Biochemist: How does the starting nanobody sit on its target, a DUF4180 domain-containing protein from Nannocystis?

Target: MTAPQLRQIGATQILVLPDTGPSIGTVDDAIQLIGDASGSGADTVVIPVARLHSDFLVLRTRMAGEFTQKFVIYQRRLVLLGDLSLALIDSDALRDYVREANRGDSVWFFADWPELERRLAGDPG

Nanobody: QVQLQESGGGLVQAGGSLRLSCAASGSISSLDDMGWYRQAPGKEREFVAGIILGSFTYYADSVKGRFTISRDNAKNTVYLQMNSLKPEDTAVYYCAVKLNYFGASYIGDEGSADYWGQGTQVTVSS

Structural biologist: Numbering each chain sequentially, without an antibody scheme, CDR2 covers a hydrophobic patch around target L88, while CDR3 meets the target helix bearing R95, D96 and R99. All structures and outcomes here are model predictions, untested by experiment.

Biochemist: What does S55D do in CDR2?

Structural biologist: S55 hydrogen-bonds to the backbone of target A111. The substitution is expected to hurt. Aspartate keeps that bond, but the pose shifts, perhaps through repulsion from nearby target E115.

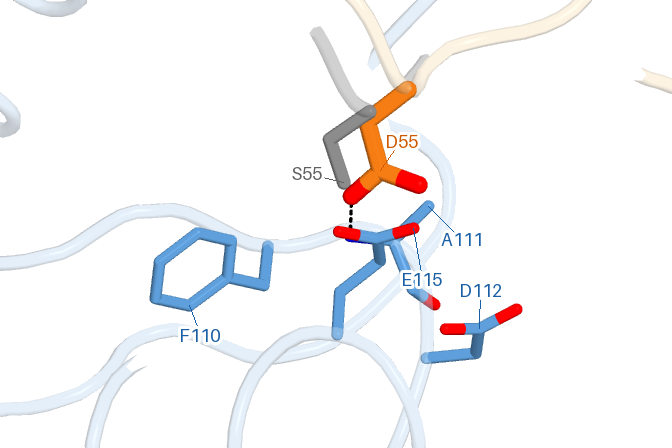
S55D near target A111 and E115, with the old side chain gray, the new orange and target residues blue. In every panel, a dashed line is a polar contact in that particular model; a bond that most other predictions lack is treated as absent in the text.

Biochemist: And A104G in CDR3?

Structural biologist: A104 grazes target R95 and R99. Glycine is expected to help, making this variant the incumbent. Its backbone hydrogen-bonds to R95, possibly thanks to added flexibility, though binder N100 loses contact with R99.

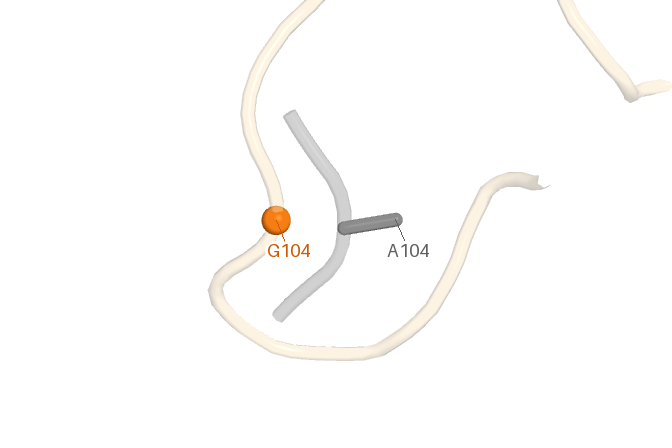
A104G, with no target residue close enough to draw.

Biochemist: What about Y58A/F102Q/G103R/S105N?

Structural biologist: Y58 rests on target L86 and I89, F102 and G103 engage target D96, and S105 brushes target R95. Together these are expected to hurt badly. No reliable pose emerges, and no single substitution can be blamed.

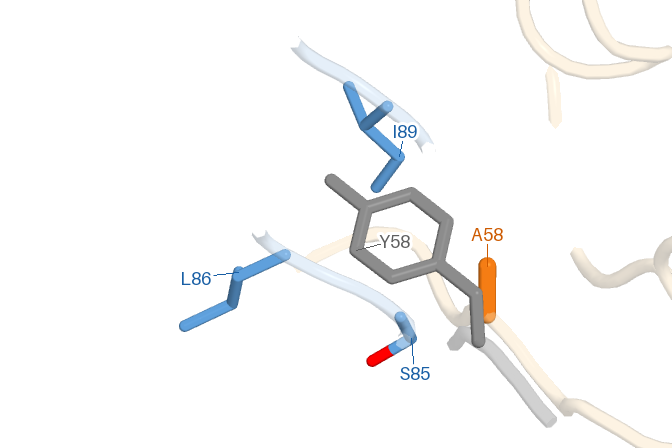
Y58A beside target S85, L86 and I89.

Biochemist: How does F56Y fare?

Structural biologist: F56 nestles among target L84, S85, L88, F109, F110 and A111. Tyrosine is expected to hurt greatly. It adds a hydrogen bond to F110's backbone, while binder G103 loses its bond to target D96. The largely nonpolar pocket may accommodate a hydroxyl poorly.

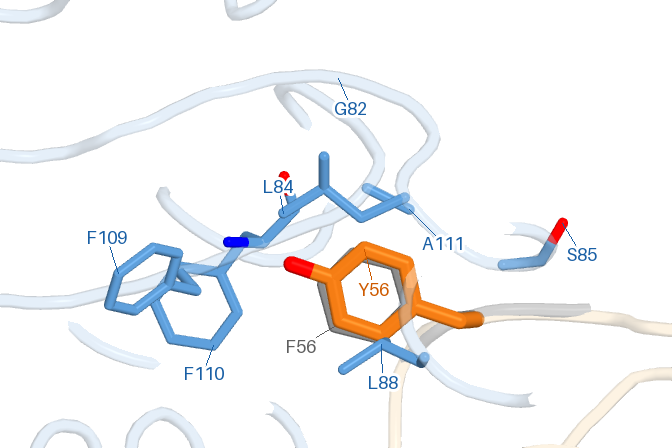
F56Y among target L84, L88, F109 and F110.

Biochemist: And I52K/T57S/Y101R/G104S?

Structural biologist: I52 contacts target L88 and I89, T57 skims target S85, and the backbones of Y101 and G104 bond to target R99 and R95, respectively. This set is expected to hurt severely. Its placement is uncertain; lysine against a hydrophobic surface is one possible cause.

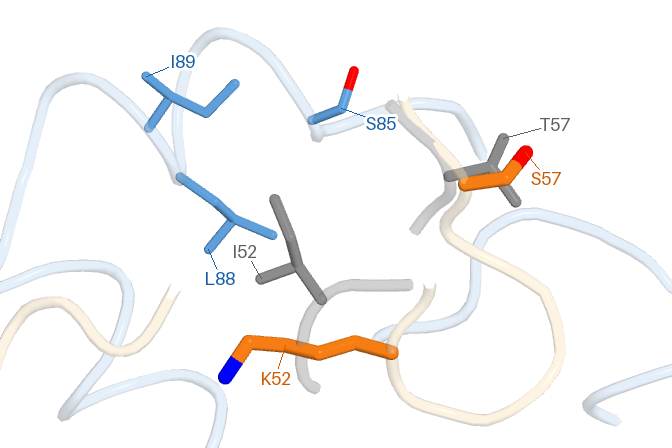
I52K/T57S overlaid on the incumbent's pose, near target S85, L88 and I89.

Biochemist: What happens with G103Y?

Structural biologist: G103's backbone hydrogen-bonds to target D96. Replacing it is expected to hurt. Tyrosine lies against target D96, R99 and E100 and bonds to E100, but the original backbone bond disappears. The loop may prefer glycine's flexibility.

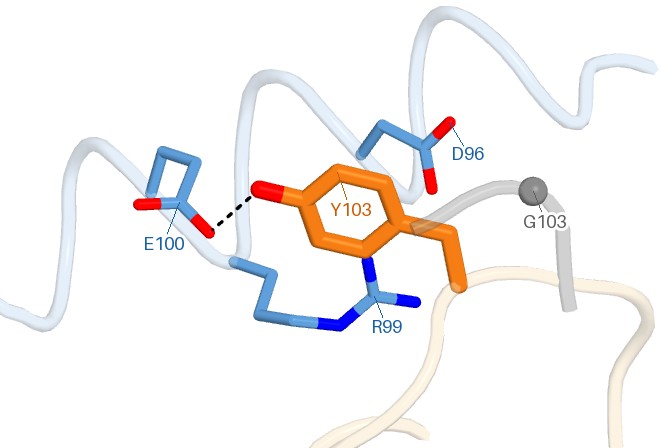
G103Y beside target D96, R99 and E100.

Biochemist: And F56L?

Structural biologist: F56 fills the pocket by target L84 and F110, and leucine is expected to hurt substantially. No dependable pose remains, suggesting that the pocket needs a broad aromatic ring.

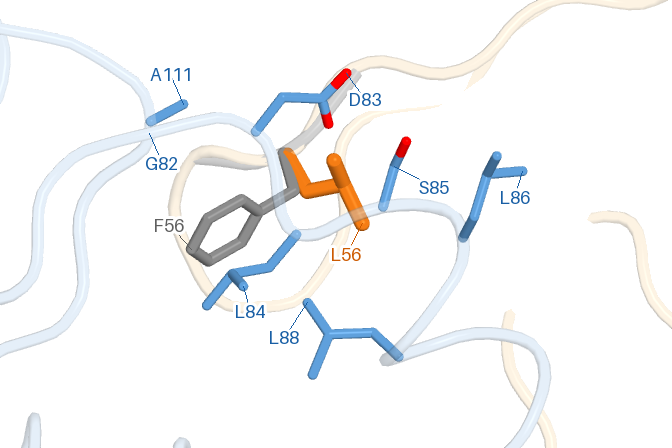
F56L overlaid on the incumbent's pose, near target L84, L88 and A111.

Biochemist: What about I52V?

Structural biologist: I52 leans on target L88 and I89. Shortening it is expected to hurt sharply. The nanobody cannot be placed with confidence, so even one carbon may matter to this packing.

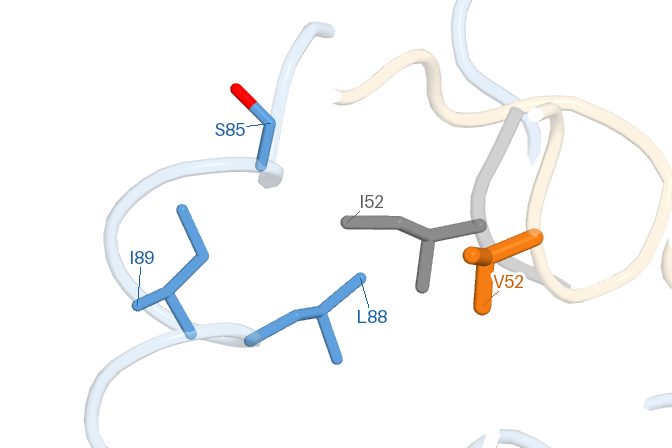
I52V near target S85, L88 and I89.

Biochemist: And L53N/S55L/F56I/F102N?

Structural biologist: L53 touches target L88, R95, V98 and R99; S55 bonds to target A111, F56 occupies its pocket, and F102 meets target D96. The combination is expected to hurt heavily. The pose is unresolved, plausibly because several hydrophobic contacts are disrupted together.

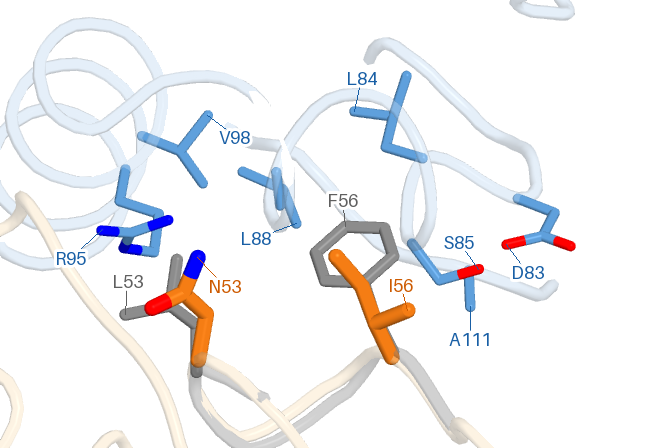
L53N/F56I overlaid on the incumbent's pose, near target L84, L88 and V98.

Biochemist: What does T57N do?

Structural biologist: T57 only skims target S85. Asparagine is expected to help and joins A104G in the incumbent. It merely grazes target D83 and S85, which explains little. Elsewhere, binder S30 and N100 gain hydrogen bonds to target G125 and R99, while binder G103 loses its bond.

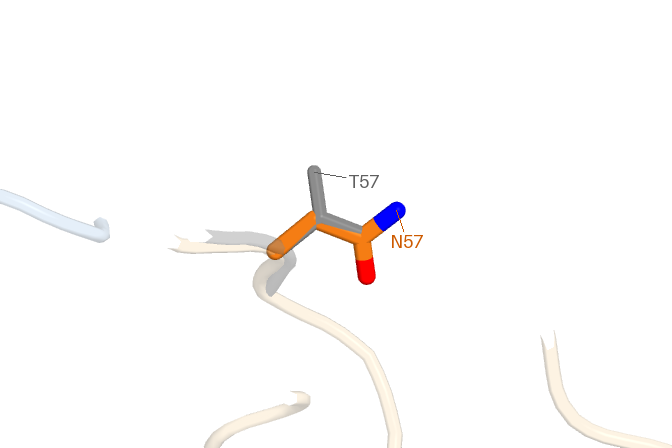
T57N, with no target residue within drawing range.

Biochemist: And S55Q?

Structural biologist: S55 still bonds to target A111's backbone. Glutamine is expected to make little difference, so the incumbent stays. It adds a bond to target F109's backbone and more packing, perhaps offset by loss of binder S30's bond.

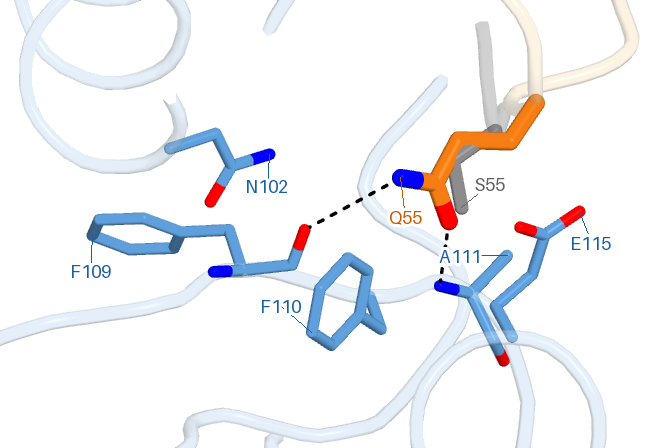
S55Q near target F109, F110, A111 and E115.

Biochemist: How about F56Y on this incumbent?

Structural biologist: F56 holds the same pocket, and tyrosine is again expected to hurt greatly. It reaches target D83 but loses target F109 and forms no hydrogen bond, consistent with an awkwardly placed hydroxyl.

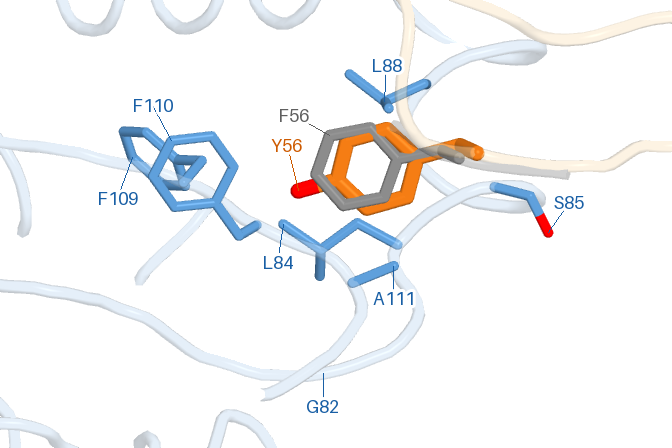
F56Y among target L84, L88, F109 and F110.

Biochemist: And L31E/S55Q/F56W/Y101D?

Structural biologist: L31, in CDR1, and Y101 both brush target R99 and R103, with L31 also near target N102. S55 and F56 sit as before. This variant is expected to help and becomes the incumbent.

Binder E31 and D101 form salt bridges with target R103. Q55 bonds to the target backbone at F109 and A111. W56 keeps the pocket contacts, reaches target D83 and V98, and bonds to target G82's backbone. Binder D33 and N100 also gain polar contacts with target R95, and binder S105 with target D92. Charge pairing and a fuller pocket may both contribute, but no substitution can be credited alone.

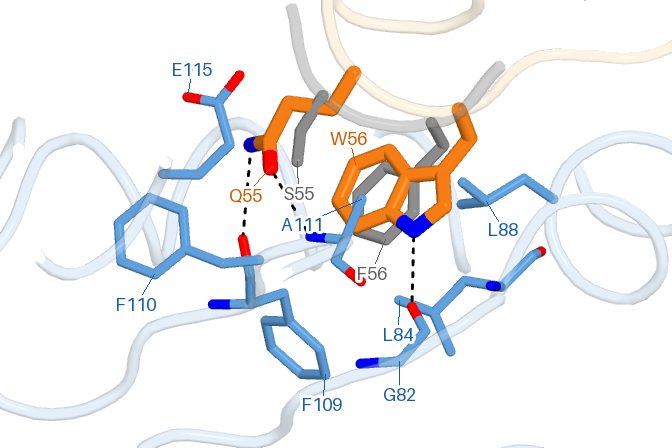
S55Q/F56W near target G82, L88, F109 and A111.

Biochemist: What does I52V do here?

Structural biologist: I52 now rests on target L88 alone. Valine is expected to hurt. It retains that contact, though presumably less snugly.

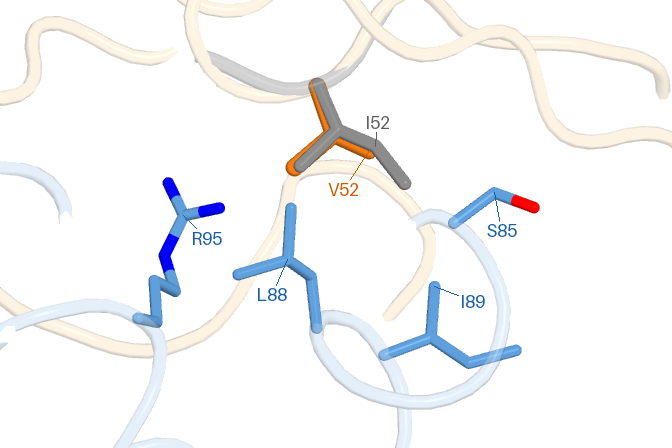
I52V beside target L88, I89 and R95.

Biochemist: And Y106N in CDR3?

Structural biologist: Y106 lies against target I89 and R95, and losing it is expected to hurt badly. Asparagine bonds to I89's backbone, but binder L53 loses target R95 and binder S105 loses target D92. The ring probably braces neighboring contacts too.

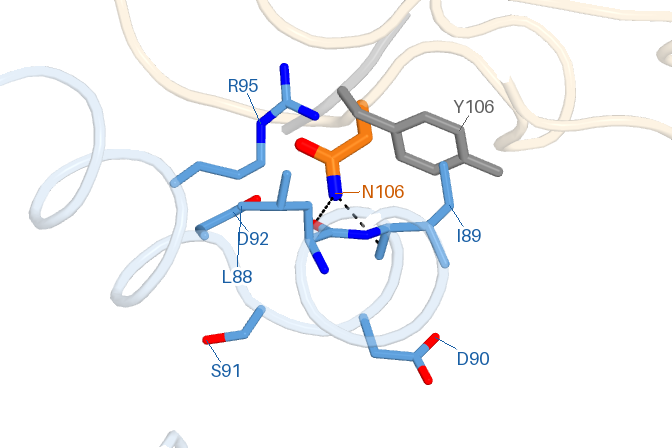
Y106N near target I89, D92 and R95.

Biochemist: Which design is best overall?

Structural biologist: The one carrying L31E/S55Q/F56W/T57N/Y101D/A104G, predicted to be far better than the start.

Its sequence: QVQLQESGGGLVQAGGSLRLSCAASGSISSEDDMGWYRQAPGKEREFVAGIILGQWNYYADSVKGRFTISRDNAKNTVYLQMNSLKPEDTAVYYCAVKLNDFGGSYIGDEGSADYWGQGTQVTVSS

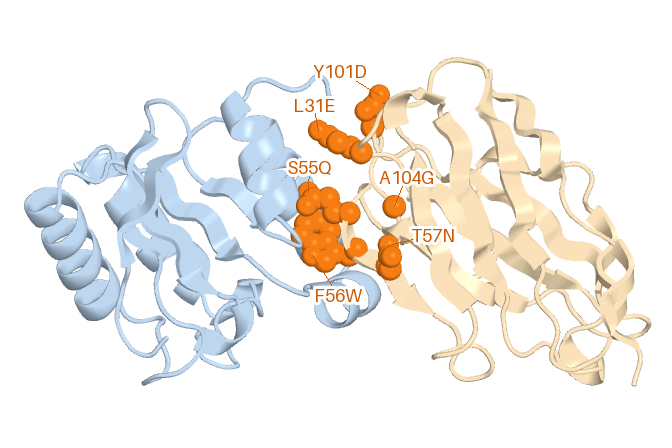
The final complex, with the target pale blue, the binder pale orange and substituted side chains as orange spheres.

Biochemist: What does this target want from a binder?

Structural biologist: The predictions favor a hydrophobic core: phenylalanine or tryptophan at binder position 56, with I52, L53, Y58 and Y106 covering the surface around target L88 and I89. Around it, they favor binder glycines at 103 and 104, asparagine at 57 and a neutral hydrogen-bonding residue at 55. Acidic side chains at 31 and 101 suit target R103, though they, like W56, are supported only in combination. The predictions disfavor aspartate near target E115, tyrosine or leucine at binder position 56, and trimming the binder's I52 or Y106.